Substitutions in a minibinder against a plant arsenate reductase

The target is a glutathione/glutaredoxin arsenate reductase from land plants: MARRGVSYVSAAQLVSMARDPRVAIVDVRDEERSYDGHIAGSHHYASDTFTERMPDLAQATGAKETLVFHCALSKVRGPSCAQMFHDYLSEAKEDSGVKNIMVLERGFNGWELSGRPVCRCKDTPCKGVCS

The starting binder has 82 residues: SEPPVTEEDLDEYVERFRREDPEATEEQLEEIRRLGLEIIRLGASDETLRRMRAYLESAMDDGMEDGIPMLRRILEEVRAAQ

This is the structural model for those sequences.
Amino acid sequence: MARRGVSYVSAAQLVSMARDPRVAIVDVRDEERSYDGHIAGSHHYASDTFTERMPDLAQATGAKETLVFHCALSKVRGPSCAQMFHDYLSEAKEDSGVKNIMVLERGFNGWELSGRPVCRCKDTPCKGVCS
Amino acid sequence: SEPPVTEEDLDEYVERFRREDPEATEEQLEEIRRLGLEIIRLGASDETLRRMRAYLESAMDDGMEDGIPMLRRILEEVRAAQ
Repeated sequence: MARRGVSYVSAAQLVSMARDPRVAIVDVRDEERSYDGHIAGSHHYASDTFTERMPDLAQATGAKETLVFHCALSKVRGPSCAQMFHDYLSEAKEDSGVKNIMVLERGFNGWELSGRPVCRCKDTPCKGVCS
Repeated sequence: SEPPVTEEDLDEYVERFRREDPEATEEQLEEIRRLGLEIIRLGASDETLRRMRAYLESAMDDGMEDGIPMLRRILEEVRAAQ
């Protein structure tokens, strides 16, 4: 079945979804992540190098069914990278298990403002134990 | 790994905003300049000035109206640390 593009999820929905090990969160913020903290367990694929790192992302998330992208506000970078990756997977000849590509509405800033937990670990990737 | 933002860099960012964001107003450009200059002139640390650069770069991608609140937050933190 052809994909219908990228859908949006709220911070509340993402809290529930993130408990599923088949869900990955992809943070495409650039330098802000190091200053503002991040969502626990999220993978950092900065937007300024995203195109060249897409094959690495595909390999790192090969066991995932759902990817949730975000930037600071999810206005430009997050939706752009999500669409780019959606198109990348659609054109790749290898079978991908990813069924859903989504964007966190309001991005990291909305997540933080809603009072959700913020991790400040320096691990790459974040191990998800900091909150 | 980016260097701390300077007054010269701030002027360059403001000009980039004017050139590249068709929705940027002169009021917004003046506010970015005002906030950035005050942060710099209050003697913010190099780490804070790198953080300011990161927010200015983010605003180039996401829009200037989103960068102004972030600079105000930095300014409040710098003032509180005085």

The site combines an acidic stretch of the target (D30, E31, E32 and D36), the aromatic ring of Y35, and a segment bearing nonpolar L73 and V76 alongside basic K75 and R77. The starting binder meets it with helices 3 and 4. All structures and binding outcomes here come from computation, and none has been measured. Each candidate is made from, and compared with, the best design so far, called the template.

What happens with A to M at position 54, in helix 3? Predicted affinity decreases. The alanine rests against target E31 and Y35, whereas methionine leaves the binder without a reliably modelled pose. The longer side chain may not fit the space.

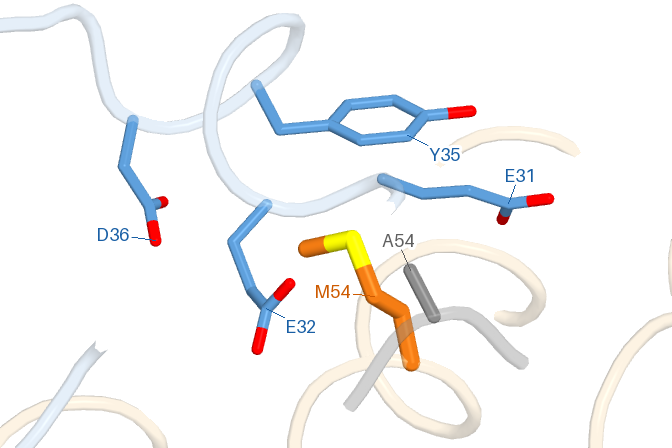
A to M at position 54, with the old side chain gray, the new one orange, and target E31, E32, Y35 and D36 blue. These views use one predicted model apiece and draw its polar contacts as dashes; the description keeps to bonds found in a majority of the models.

How does D to M at position 62, further along helix 3, fare? It lowers predicted affinity. The aspartate forms a salt bridge with target R77, which neutral methionine cannot do. That loss may be why this candidate's placement is uncertain.

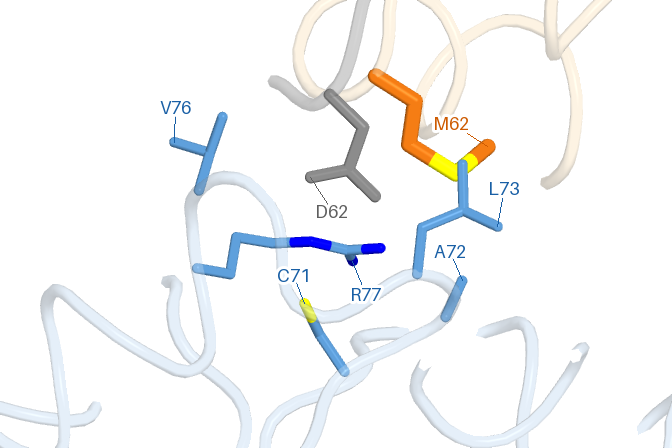
D to M at position 62, near target L73, V76 and R77.

What follows from A to G at position 54? Predicted affinity decreases, and no dependable complex emerges. Glycine removes the methyl group that touches target E31 and Y35, and it also tends to loosen helices. Either effect could contribute.

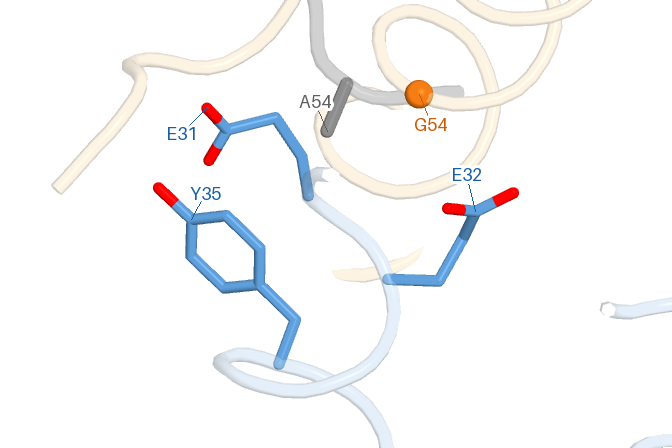
A to G at position 54, beside target E31, E32 and Y35.

How does D to W at position 62 compare with the template? Its predicted affinity is lower. A bulky, uncharged ring system replaces the partner of target R77, and the binder has no clear seat. Lost charge pairing and crowding are both plausible causes.

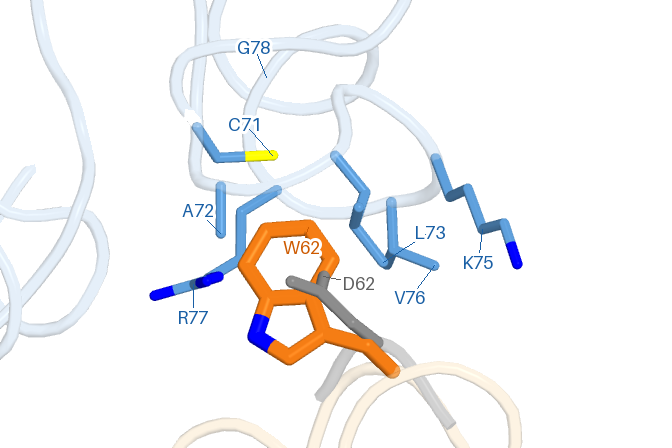
D to W at position 62, laid onto the template's pose near target L73, K75 and R77.

What about D to Y at position 62? This substitution also decreases predicted affinity, leaving the pose in doubt. Tyrosine can hydrogen bond but cannot replace the salt bridge to target R77. Like methionine and tryptophan, it is both neutral and larger than aspartate, so charge and size cannot be separated.

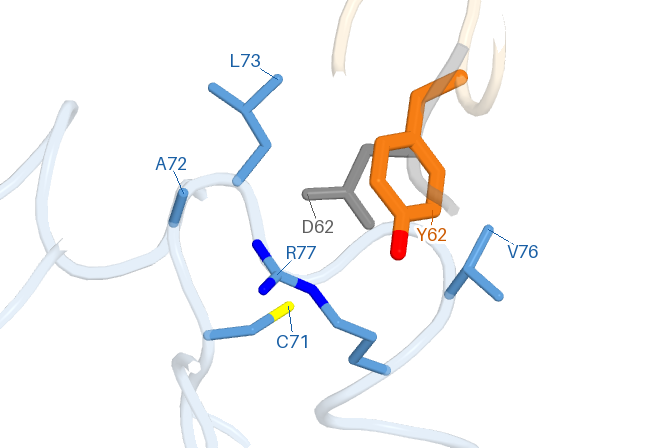
D to Y at position 62, near target A72, L73 and R77.

What does S to D at position 58, in helix 3, do? Predicted affinity falls. The serine sits against target E32 and hydrogen bonds to both E32 and R77, while the candidate cannot be placed with confidence. Aspartate might suit R77, but it probably crowds or repels E32.

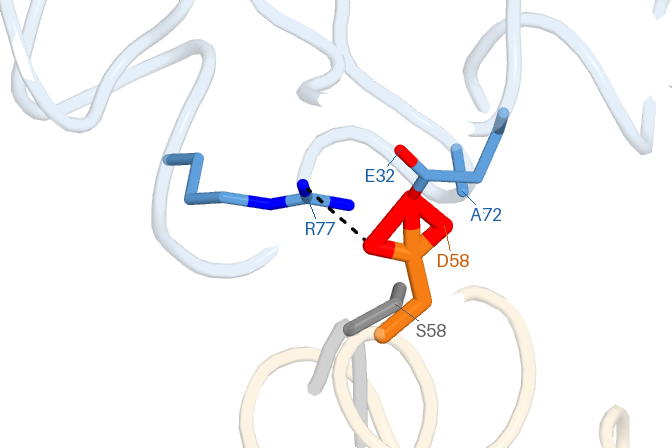
S to D at position 58, with target E32, A72 and R77.

What is the effect of D to E at position 9, in helix 1? Predicted affinity is essentially unchanged, and the template stays. Neither side chain keeps in contact with the target, and the charge is the same.

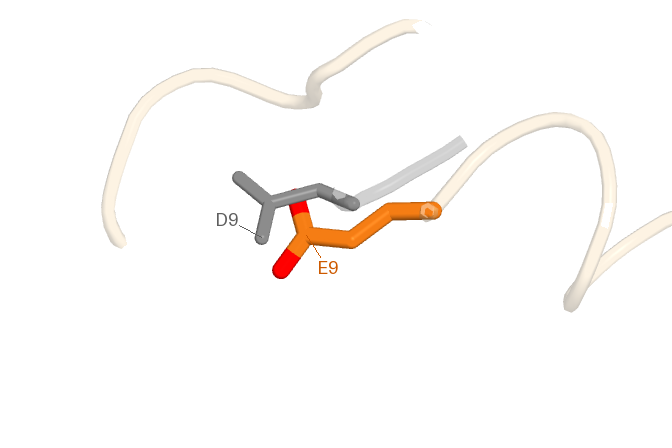
D to E at position 9, with no target residue close enough to draw.

How does Y to L at position 55, in helix 3, turn out? The result is a decrease in predicted affinity. The tyrosine lies against target E32 and D36 and hydrogen bonds to D36. Leucine yields no trustworthy pose, perhaps because it offers these acids no polar partner.

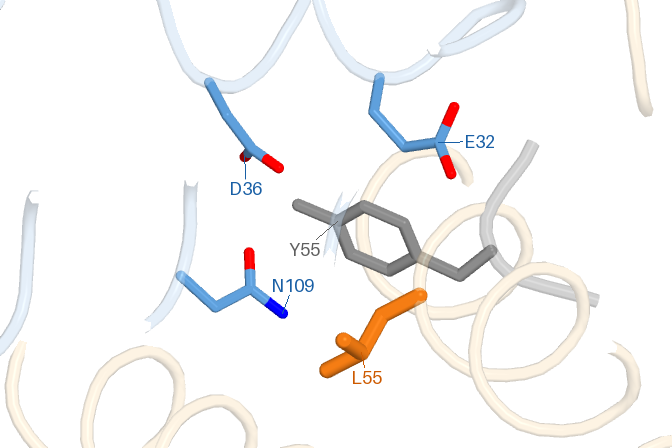
Y to L at position 55, near target E32, D36 and N109.

What comes of D to F at position 61, in helix 3? Predicted affinity increases, and this candidate becomes the template. The aspartate touches target R77 but sits near the like charge of target D30. Phenylalanine packs against target V76 and R77, and binder D62 gains a backbone hydrogen bond to target K75. Relieved repulsion and added packing probably both help.

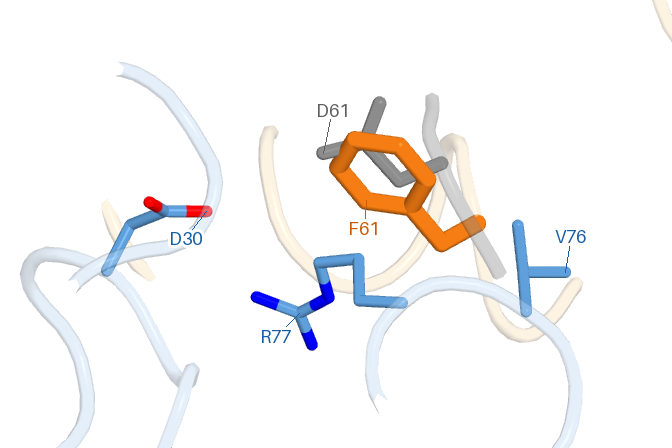
D to F at position 61, with target D30, V76 and R77.

Where does S to E at position 58 lead? Predicted affinity decreases sharply. The serine's hydrogen bonds to target E32 and R77 give way to an unresolved pose. As with aspartate, the likely trouble is a larger, negative side chain beside E32.

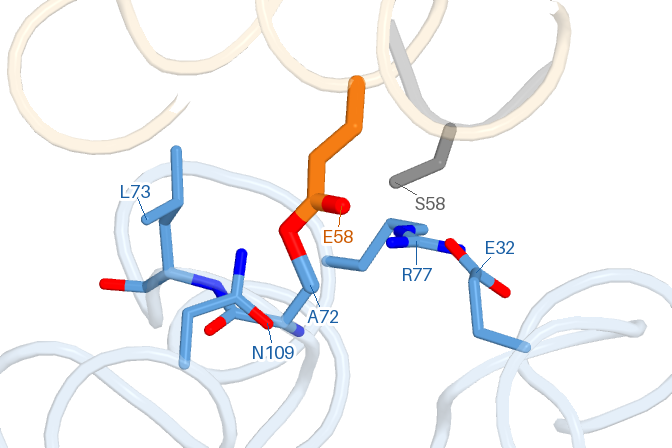
S to E at position 58, near target E32, L73 and R77.

What happens with E to L at position 2, in a loop at the binder's N-terminus? It increases predicted affinity and is carried forward. The glutamate has no lasting target contact, whereas leucine leans on target E31. Even a charged residue has carbon atoms to pack against, and removing the binder's negative charge may ease the approach.

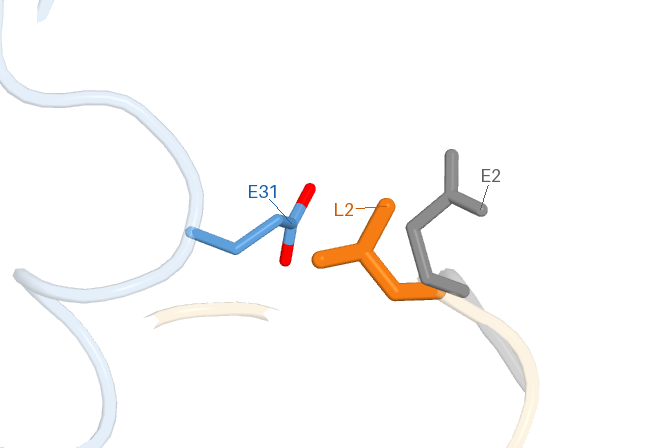
E to L at position 2, beside target E31.

How does A to R at position 54 fare? A large decrease in predicted affinity follows. Arginine might seem suited to target E31, but alanine's fit against E31 and Y35 is replaced by no convincing arrangement. Together with methionine and glycine, this suggests a space that suits a methyl group and little more.

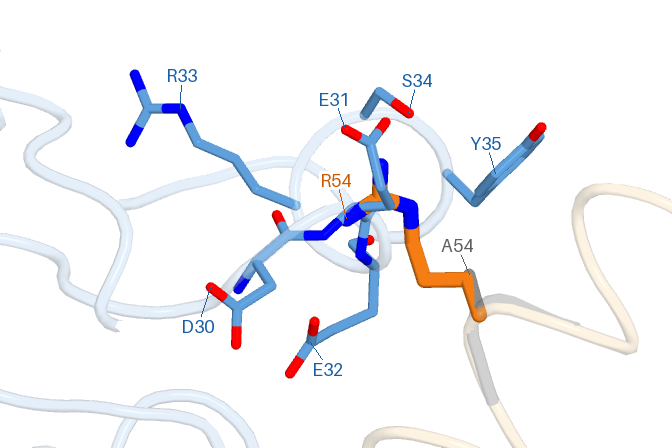
A to R at position 54, laid onto the template's pose near target E31, E32 and Y35.

What does Y to F at position 55 do? Predicted affinity drops steeply, and the pose becomes uncertain. Phenylalanine retains the ring that lies against target E32 and D36 in the template, but lacks the hydroxyl. Since leucine also loses ground, the hydrogen bond to D36 appears important.

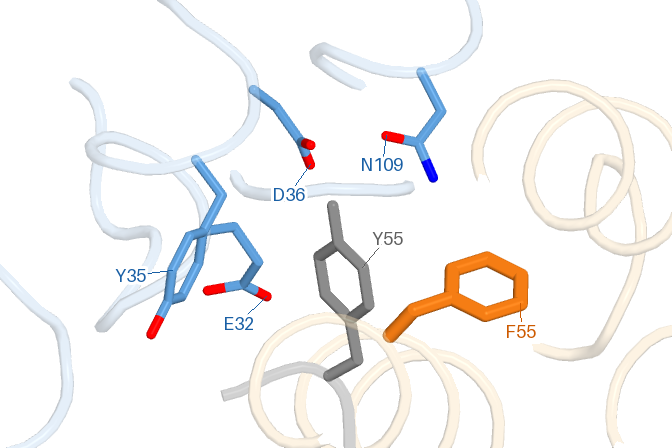
Y to F at position 55, with target E32, Y35 and D36.

How does E to K at position 57, in helix 3, compare? Predicted affinity increases greatly, making this the new template. The glutamate holds no steady contact, but lysine lies along target E31 and forms salt bridges with target E31 and D48. Reversing the charge apparently turns an unfavorable acidic neighborhood into an anchor.

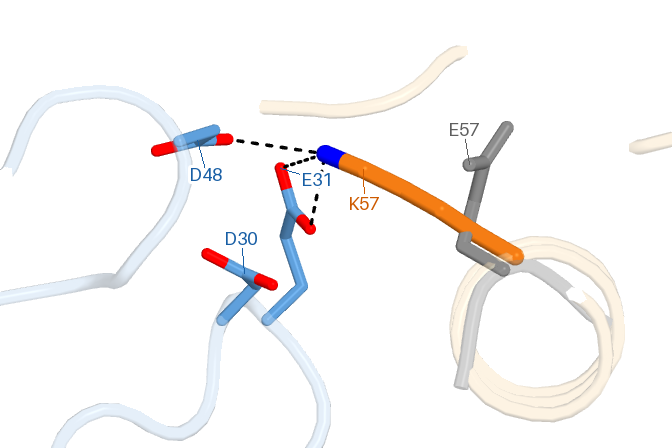
E to K at position 57, near target D30, E31 and D48.

What follows from E to V at position 47, early in helix 3? Predicted affinity is much lower. In the template the glutamate hydrogen bonds to target Y35, which valine only grazes. The short, nonpolar side chain cannot make that bond, a likely reason for the loss.

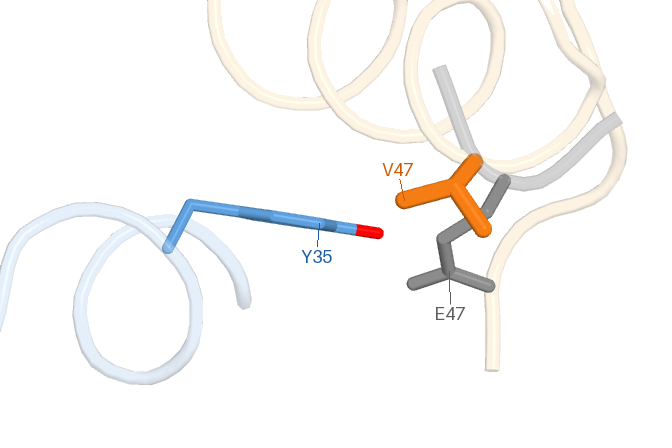
E to V at position 47, beside target Y35.

What about R to L at position 50, also in helix 3? It strongly decreases predicted affinity. Both residues merely brush target Y35, so their own contacts do not explain the result. Elsewhere, binder L2 loses its packing on target E31 and binder E47 its hydrogen bond to target Y35, which suggests that the arginine supports the interface indirectly.

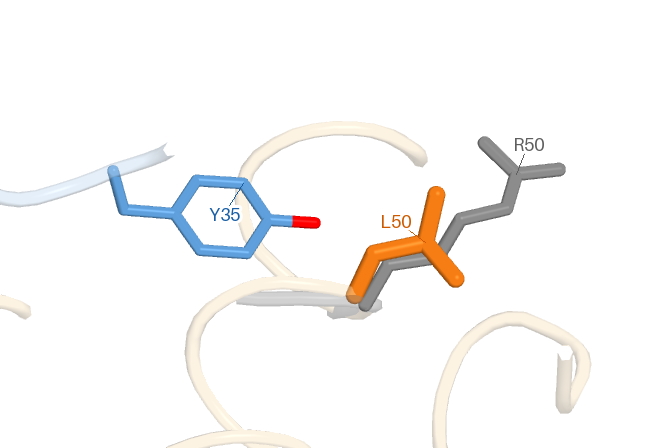
R to L at position 50, beside target Y35.

What is the effect of K to V at position 57? Predicted affinity decreases greatly, with no well-defined complex. Valine has neither the reach nor the charge for lysine's salt bridges to target E31 and D48. With both glutamate and valine far behind lysine, the benefit seems to require more than removing an acid.

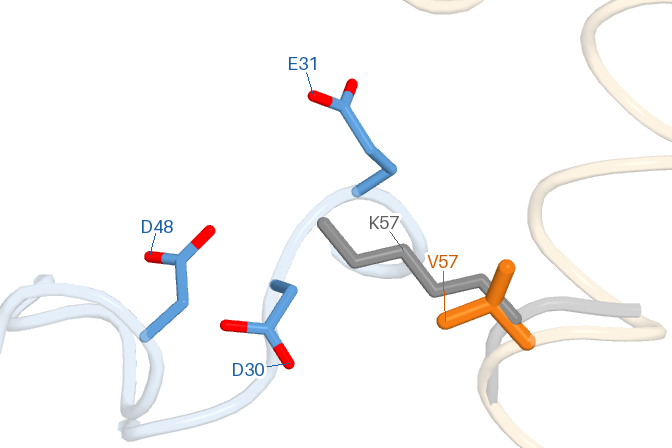
K to V at position 57, near target D30, E31 and D48.

How does M to K at position 70, in helix 4, turn out? Predicted affinity increases, and the substitution joins the template. Methionine scarcely reaches target N109, whereas lysine forms a salt bridge with target D36. Binder S58 trades its hydrogen bonds to target E32 and R77 for packing against E32, and binder D66 no longer packs against target L73. The new charge pair seems to outweigh these losses.

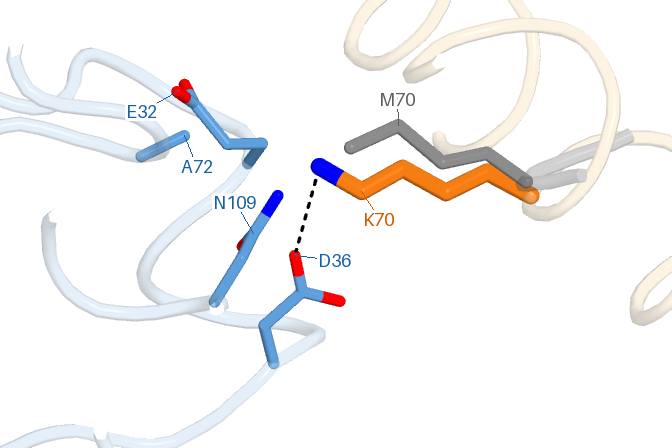
M to K at position 70, with target E32, D36 and N109.

What does D to Y at position 62 do on this template? The decrease in predicted affinity is large. Although near the like charge of target E32, the aspartate touches target L73, makes a backbone hydrogen bond to target K75 and pairs with target R77. Tyrosine again gives no reliable pose, consistent with a need for a compact acid.

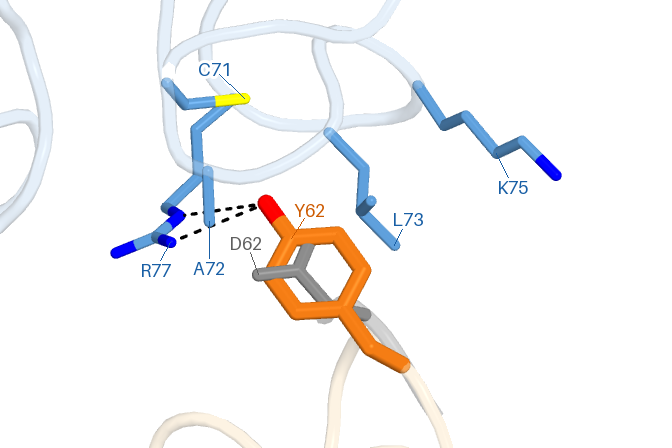
D to Y at position 62, near target L73, K75 and R77.

The best design combines E to L at position 2, E to K at position 57, D to F at position 61 and M to K at position 70, and its predicted affinity is far above that of the start.

Its sequence is: SLPPVTEEDLDEYVERFRREDPEATEEQLEEIRRLGLEIIRLGASDETLRRMRAYLKSAMFDGMEDGIPKLRRILEEVRAAQ

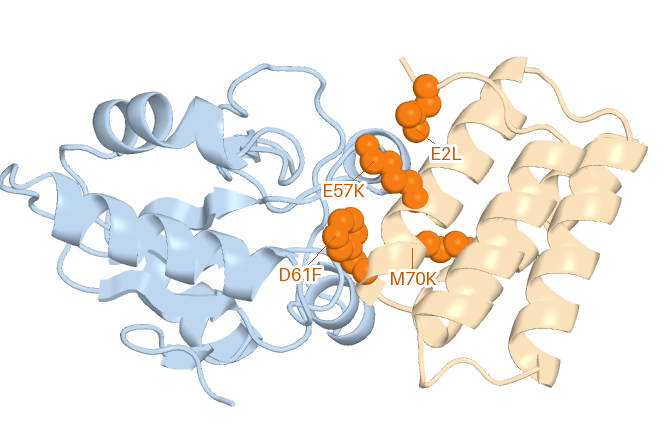
The whole final complex, with the target pale blue, the binder pale orange, and side chains that differ from the start as orange spheres.

The predictions favor a binder whose helix 3 carries most of the interface. They prefer small residues where it meets target E31, E32 and Y35, with alanine at position 54 and serine at 58. Glutamate at 47 and tyrosine at 55 supply hydrogen bonds to target Y35 and D36, respectively. Charges should match their local partners: lysine at 57 for target E31 and D48, lysine at 70 for target D36, and aspartate at 62 for target R77. Phenylalanine at 61 adds packing against target V76 and R77, leucine at 2 does so against target E31, and arginine at 50 is worth keeping despite little direct contact.

The same predictions disfavor acids at binder positions 57, 58 and 61, glycine or long side chains at 54, and large neutral residues at 62. They also argue against exchanging the polar groups at 47, 50, 55 and 57 for purely nonpolar ones.